An arginine on one helix of the target, a bacterial four-helix bundle protein, lay where two loops of a nanobody met. Its long side chain offered both a hydrocarbon stem to lean on and a charged, hydrogen-bonding tip.

The target sequence was: MDKADKFDLERRTTKFGVAAIRFCQTVSSSPVTVPLLTQLVRAATSIGANYAEANDAESPRDFRHKIGICRKESRECKHWLTMLAAAVPTRRAEMRELWQEAKELNLIFGAALRTLDRKQRED

The starting nanobody was: QVQLVESGGGSVQPGESLRLSCQASGRTDGIWRMAWYRQAPGKQRELVARISRQGFIAYGDSAWGRFTISRDNTRNTVYLQMTSLNVEDTAVYYCNGLKAVSDDLDDNEEYWGRGTQVTVSS

This is the structural model for those sequences.
Amino acid sequence: MDKADKFDLERRTTKFGVAAIRFCQTVSSSPVTVPLLTQLVRAATSIGANYAEANDAESPRDFRHKIGICRKESRECKHWLTMLAAAVPTRRAEMRELWQEAKELNLIFGAALRTLDRKQRED
Amino acid sequence: QVQLVESGGGSVQPGESLRLSCQASGRTDGIWRMAWYRQAPGKQRELVARISRQGFIAYGDSAWGRFTISRDNTRNTVYLQMTSLNVEDTAVYYCNGLKAVSDDLDDNEEYWGRGTQVTVSS
Repeated sequence: MDKADKFDLERRTTKFGVAAIRFCQTVSSSPVTVPLLTQLVRAATSIGANYAEANDAESPRDFRHKIGICRKESRECKHWLTMLAAAVPTRRAEMRELWQEAKELNLIFGAALRTLDRKQRED
Repeated sequence: QVQLVESGGGSVQPGESLRLSCQASGRTDGIWRMAWYRQAPGKQRELVARISRQGFIAYGDSAWGRFTISRDNTRNTVYLQMTSLNVEDTAVYYCNGLKAVSDDLDDNEEYWGRGTQVTVSS
């Protein structure tokens, strides 16, 4: 992953977390929605936080670990958005965009992990 | 059901700029992502840029740093500002749109425009 890809992805993951926050702020609180919104915000904001830490990693093992967390949190965002779509069906259009972005981030981090694992085998 | 019409293509010299437009018409409710693809002679069609209604953007490798995608949701129009054009940018540029077709978050219908030719030559 070169320097330009790192910078673009850091901005992109930050934008995703902000979009998730803004969406959640507009959803009415209830005993059903509060726990789902809490989980979505945690997972969505964790992606960018862990990616920023990956960019400052001091070893390849540490870098791989942080990318693994990004992949897991991206997948988790998809789950919470699916749950929220059941809970608040009138807001599906906004959730679709977030869901798709989470899916794409998950794929990017999965590909990064496969590349890192391939390089280790070549060593 | 949905028609995508590209405009703004043409012939330019290396180093010049072009702005492509694509307008969606028809039953456009539910179109949530629009994109530009291109296909050069003898090559596979490739993503240039895409943008969602909320402004999630991704660029293909060839466009990064030189092209800018933007979107006017009130006019159902997407733009591609292309700068520092070179001969390798010669291609037919296609507008693409995704429309939601069910309650499932991953269920979409895809639409394509007819394309607009961009030619860069000295």

Residues are numbered sequentially along each chain, not by an antibody scheme. All structures and binding effects described here were computed, and none was measured.

That arginine, the target's Arg96, was touched by Trp32 of the binder's CDR1 and by much of CDR3, which also reached the target's Arg92 and Trp99. CDR2 gathered around the target's Glu97, while the binder's Arg33 and Arg50 paired with the target's Glu104. Each mutant was built on the current lead, initially this starting design, and compared with it.

The D106I/D107Y mutant was predicted to bind less tightly than the current lead. In CDR3, Asp106 had rested against the target's Trp99, and Asp107 had only grazed Arg96. Removing two negative charges near a basic stretch of the target may have been costly, but the mutant had no reliable pose in which to check this.

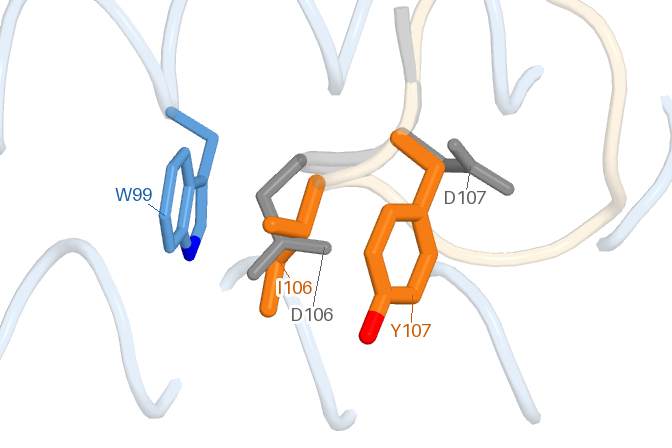
D106I and D107Y near the target's Trp99, with old side chains in gray, new ones in orange and target residues in blue. These views use one predicted model apiece and draw its polar contacts as dashes; the description keeps to bonds found in a majority of the models.

For the binder carrying F56I and S102Y, the modelled association was disfavored. Phe56 of CDR2 had lain against the target's Lys15, Phe16, Ala19, Glu97, Leu98 and Glu101, and Ser102 of CDR3 had made a backbone hydrogen bond to Arg96. Isoleucine may cover such a broad patch less well than a flat ring, although the uncertain pose left neither mutation singled out.

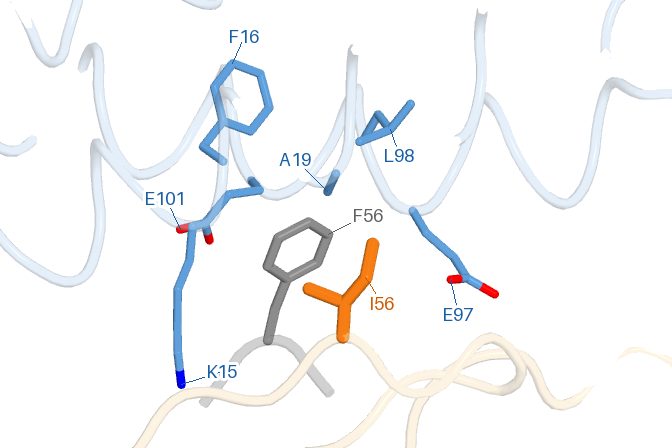
F56I beside the target's Lys15, Phe16, Ala19, Glu97, Leu98 and Glu101.

W32R with F56Y likely disfavored complex formation, and by a wide margin. Trp32 had covered the target's Arg96, Glu97 and Gln100. The pair exchanged that large ring for a positive charge, potentially close to Arg96, and added a hydroxyl to the ring at 56. No dependable pose emerged to divide the blame.

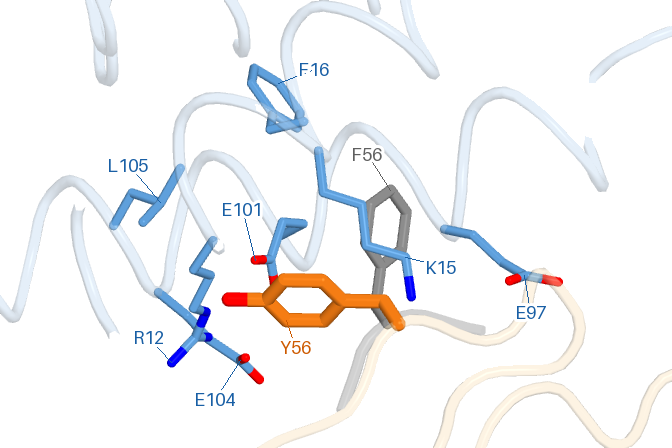
F56Y laid onto the earlier design's pose, among target residues including Lys15, Phe16, Glu97 and Glu101.

The computed verdict on R53Y with D104Y was reduced binding. Arg53 of CDR2 and Asp104 of CDR3 had made backbone hydrogen bonds to the target's Glu97 and Arg96, respectively. Tyrosine could in principle keep such bonds, and with the mutant's placement unresolved, the contacts did not explain the loss.

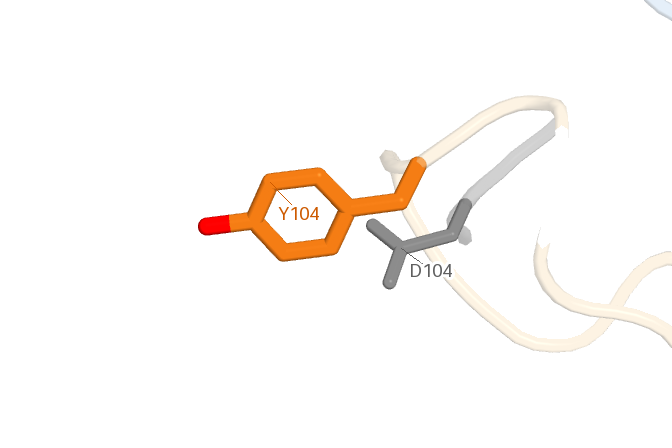
D104Y, with no target residue close enough to be drawn.

According to the structural model, R50Y with D106Y decreased binding. Arg50 of CDR2 had sat near the target's like-charged Arg12 but formed a salt bridge with Glu104, and Asp106 had touched Trp99. Losing the bridge may have outweighed any relief from repulsion, though again the binder could not be placed with confidence.

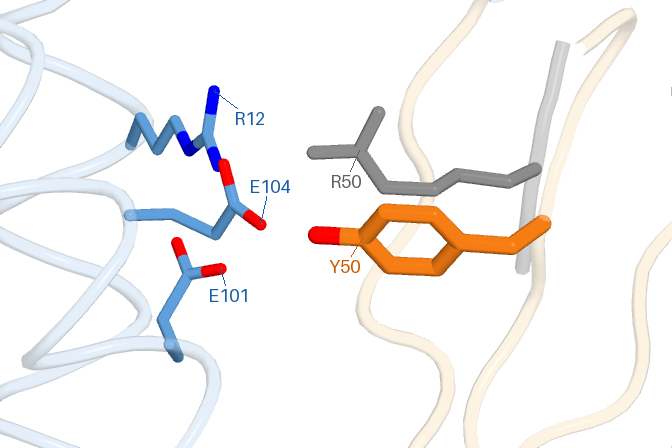
R50Y near the target's Arg12, Glu101 and Glu104.

With A58W, affinity was expected to stay about the same. Ala58 of CDR2 had made no lasting contact, whereas tryptophan leaned on the target's Lys15. The binder's Tyr59 gained a backbone hydrogen bond to Lys15 and its Asp61 a salt bridge to Arg11, while Trp32 left Gln100. The added contacts brought no evident advantage, and the mutation was not kept.

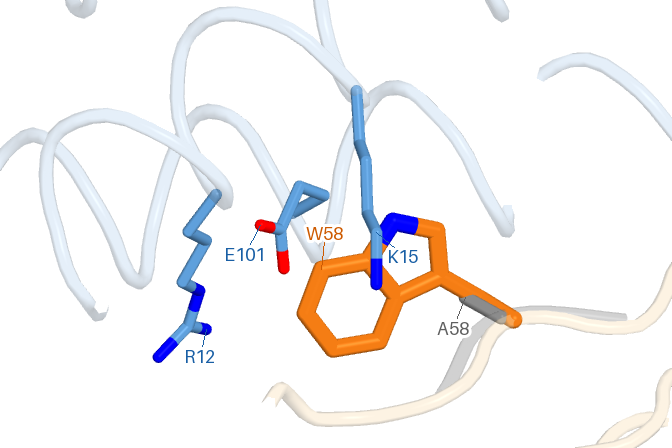
A58W near the target's Arg12, Lys15 and Glu101, with the old binder laid onto the new pose.

The D103L mutant was predicted to bind about as tightly as the current lead. Asp103 of CDR3 had formed a salt bridge with the target's Arg92. Leucine gave this up but still lay against the arginine and made a backbone hydrogen bond to it, suggesting that the charge pair was replaceable. Aspartate stayed.

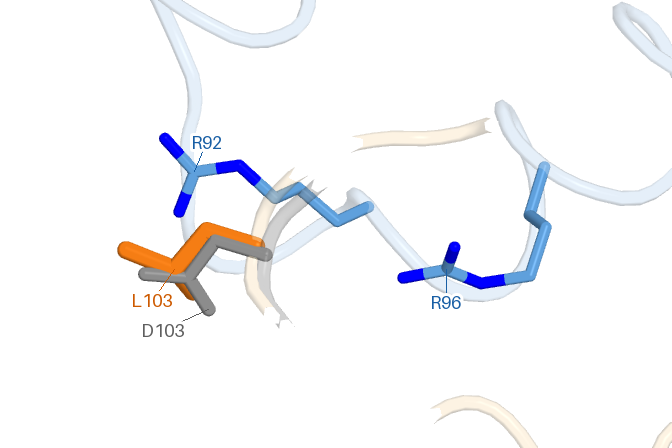
D103L beside the target's Arg92 and Arg96.

For the binder carrying Q54L, the modelled association was favored. Gln54 of CDR2 had hydrogen-bonded to the backbone of the target's Glu94. Leucine lost that bond but kept the packing and backbone bond to Glu97, and may have been cheaper to bury than an amide. In CDR3, Leu105 and Asp106 gained hydrogen bonds to the target's Gln100, and Asp106 a salt bridge to Lys103, so the benefit may have been partly indirect. This mutant became the current lead.

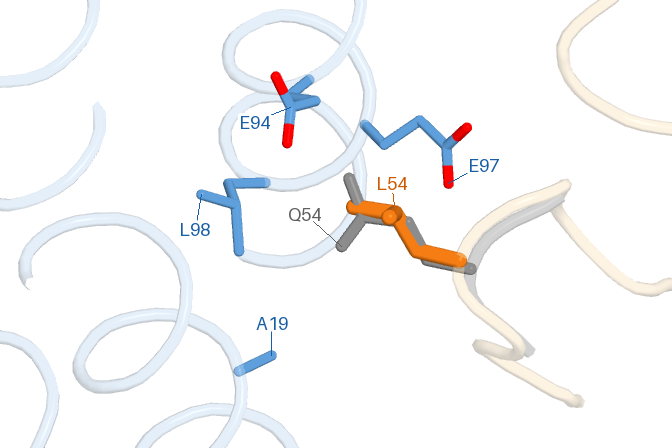
Q54L among the target's Ala19, Glu94, Glu97 and Leu98.

R53G with L105F likely favored complex formation. Glycine preserved the backbone bond from CDR2 to the target's Glu97, which needed no side chain. In CDR3, Leu105 had touched the target's Ala85, Arg92, Arg96 and Trp99. Phenylalanine exchanged Ala85 for Leu81 and Met95 and retained backbone bonds to Arg96 and Gln100. The larger ring plausibly filled this greasy hollow better, but neither mutation was tested alone. Both were carried forward in the new lead.

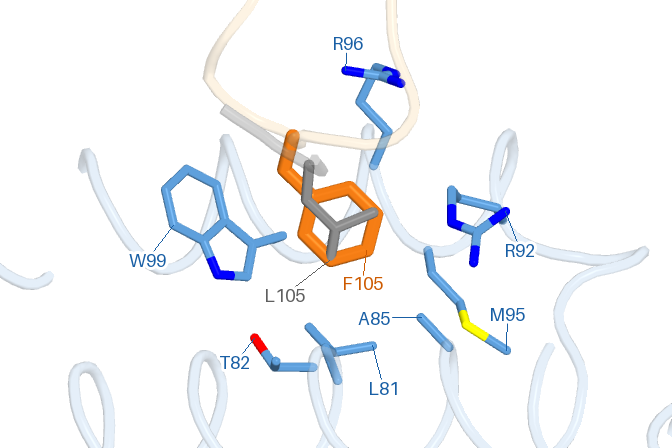
L105F among the target's Leu81, Thr82, Ala85, Arg92, Met95, Arg96 and Trp99.

The computed verdict on F56Y alone was reduced binding. Tyrosine made a hydrogen bond to the target's Glu101 but lost phenylalanine's contacts with Phe16 and Leu98, and the neighboring Gly55 lost its backbone bond to Lys15. The hydroxyl apparently drew the ring off the nonpolar part of the patch, a cost that new contacts elsewhere did not repay.

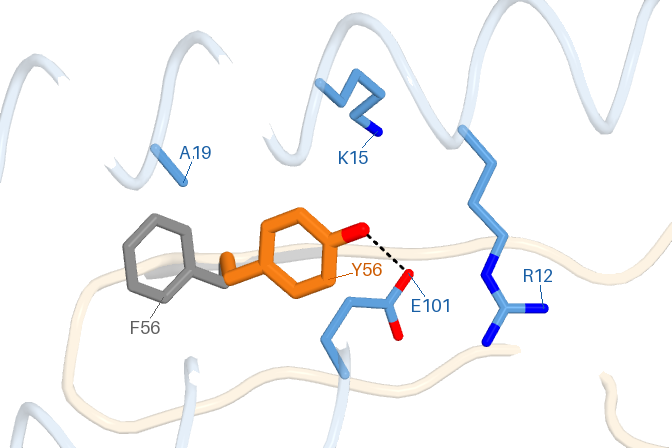
F56Y near the target's Arg12, Lys15, Ala19 and Glu101, with the old binder laid onto the new pose.

According to the structural model, A100P with D103K left binding essentially unaffected. In CDR3, proline rested on the target's Arg96 as alanine had. Lysine still lay against Arg92, although a salt bridge had become a meeting of like charges. Unless the two effects cancelled, charge at 103 mattered little. Neither mutation was kept.

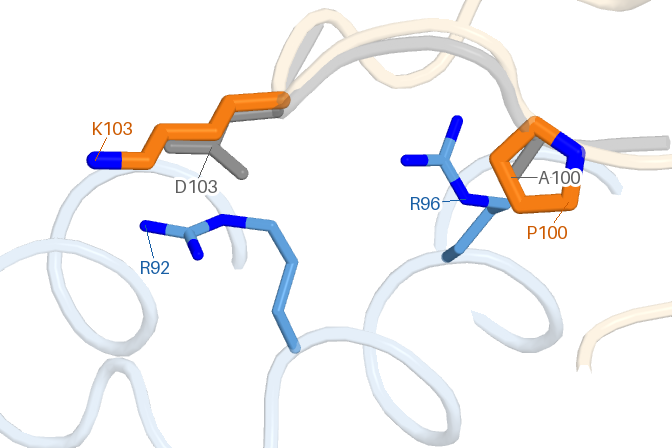
A100P and D103K beside the target's Arg92 and Arg96.

With D29E, affinity was expected to hold steady. Neither acid at this CDR1 position made a persistent contact with the target, so an extra methylene had little to act on. The current lead was retained.

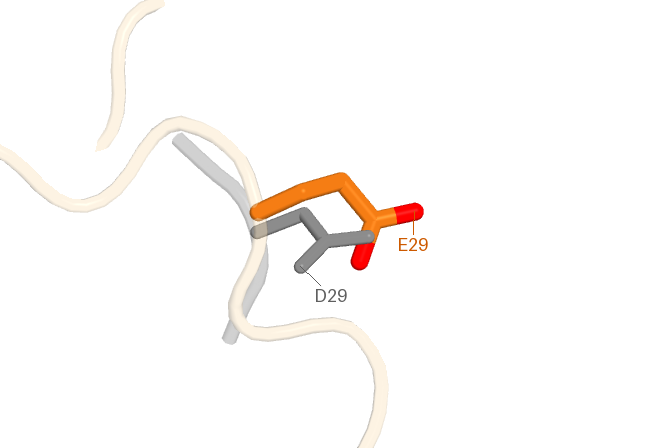
D29E, with no target residue close enough to be drawn.

The A100V mutant was predicted to bind far less tightly than the current lead. Valine still touched the target's Arg96, but the binder's Arg33 lost its salt bridge to Glu104 and its framework Trp64 left Ala4. Since proline had been tolerated, size alone was a poor explanation. Valine's branching next to the backbone may have nudged the binder out of register.

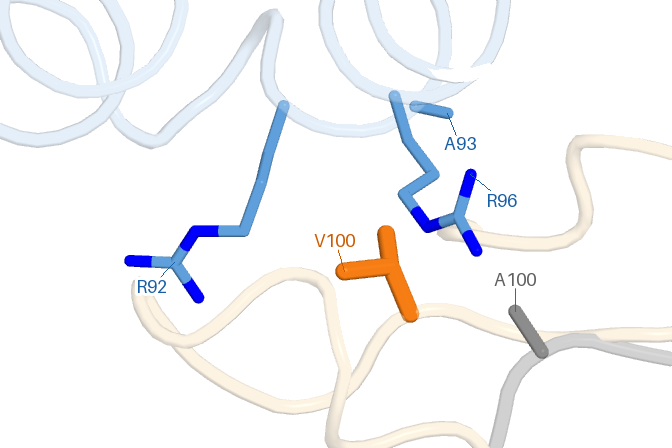
A100V near the target's Arg92, Ala93 and Arg96.

For the binder carrying R50L and S52G, the modelled association was disfavored. These CDR2 mutations removed Arg50's salt bridge to the target's Glu104 and Ser52's hydrogen bond to Glu97, leaving only glancing contacts. The binder's Phe56 also slipped off Phe16 and Leu98, and Gly55 lost its bond to Lys15. Together the two polar residues seemed to have held the loop in place.

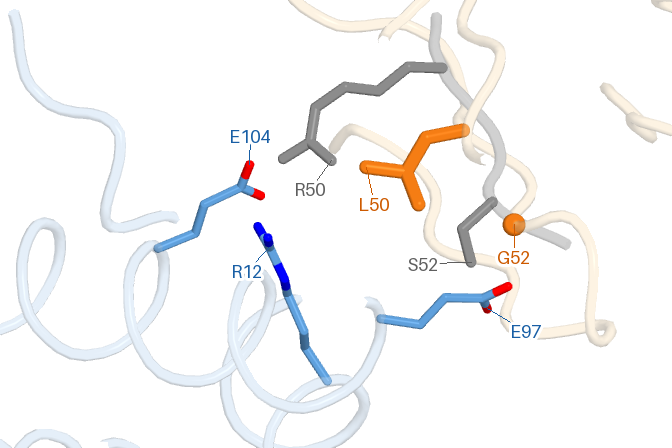
R50L and S52G near the target's Arg12, Glu97 and Glu104.

S52R likely disfavored complex formation, and strongly. Arginine reached the target's Gln100 and formed salt bridges with Glu101 and Glu104, but serine's bond to Glu97 disappeared. The binder's Trp32 also left Glu97, and Arg33 lost Glu104. A third arginine beside Arg33 and Arg50 may have competed for the same acids while disturbing the fit around Glu97.

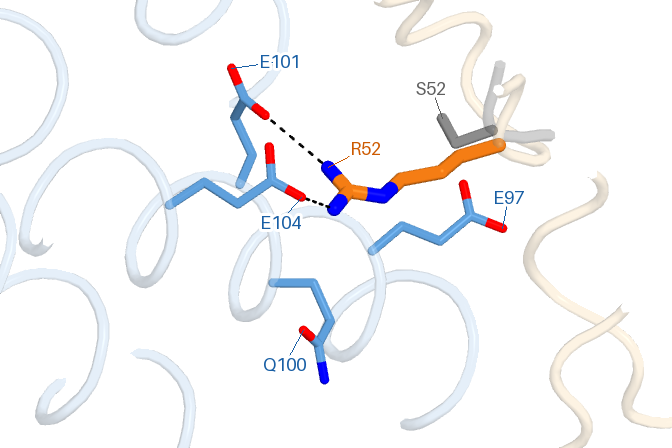
S52R among the target's Glu97, Gln100, Glu101 and Glu104.

The computed verdict on F105E was reduced binding. Glutamate hydrogen-bonded to the target's Thr82 and still touched Arg96 and Trp99, but lost the ring's contacts with Leu81, Arg92 and Met95, along with both backbone bonds. The pose shifted, and the binder's Arg33 parted from Glu104. A carboxylate was presumably ill suited to this largely nonpolar hollow, despite the arginines at its rim.

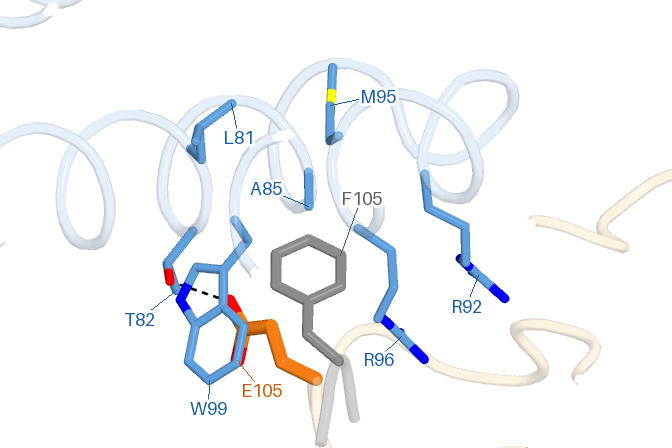
F105E among the target's Leu81, Thr82, Ala85, Arg92, Met95, Arg96 and Trp99.

According to the structural model, D103E made no appreciable difference to binding. Glutamate reproduced aspartate's packing and salt bridge with the target's Arg92, as might be expected at a position that had accepted leucine and lysine. It was not adopted.

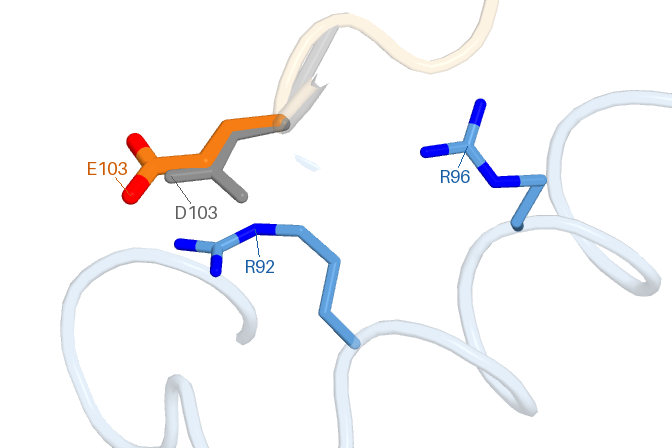
D103E beside the target's Arg92 and Arg96.

The best design overall carried R53G, Q54L and L105F. It was predicted to bind far better than the starting nanobody, with moderate confidence in its modelled interface.

Its sequence was: QVQLVESGGGSVQPGESLRLSCQASGRTDGIWRMAWYRQAPGKQRELVARISGLGFIAYGDSAWGRFTISRDNTRNTVYLQMTSLNVEDTAVYYCNGLKAVSDDFDDNEEYWGRGTQVTVSS

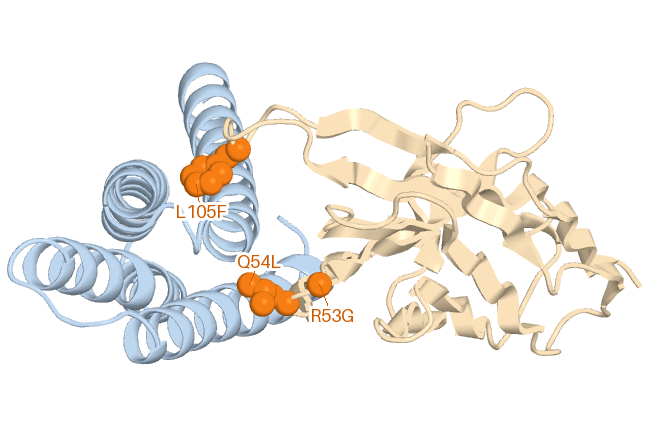
The final complex, with the target in pale blue, the binder in pale orange and side chains that differ from the start as orange spheres.

For this target, the predictions favored two nonpolar anchors on the binder: phenylalanine at 56, against the target's Phe16, Ala19 and Leu98, and a large hydrophobe at 105, against Leu81, Met95 and Trp99. Phenylalanine served at 105 in the best design, alongside glycine at 53. Around the target's Glu97, they favored leucine over glutamine at 54 and a small hydrogen-bonding serine at 52. Against Arg96, they favored alanine at 100, with proline tolerated. They also supported keeping Trp32, the Arg33 and Arg50 pair facing Glu104, and Asp106 near Lys103, although none of these was mutated alone. Binder positions 29, 58 and 103 accepted the substitutions tried.

The changes to avoid, by the same predictions, were a hydroxyl on the ring at 56, an acid at 105, valine at 100 and arginine at 52. Three of these made new hydrogen bonds or salt bridges and still fared worse, suggesting that a new polar contact was worth less here than the fit it disturbed.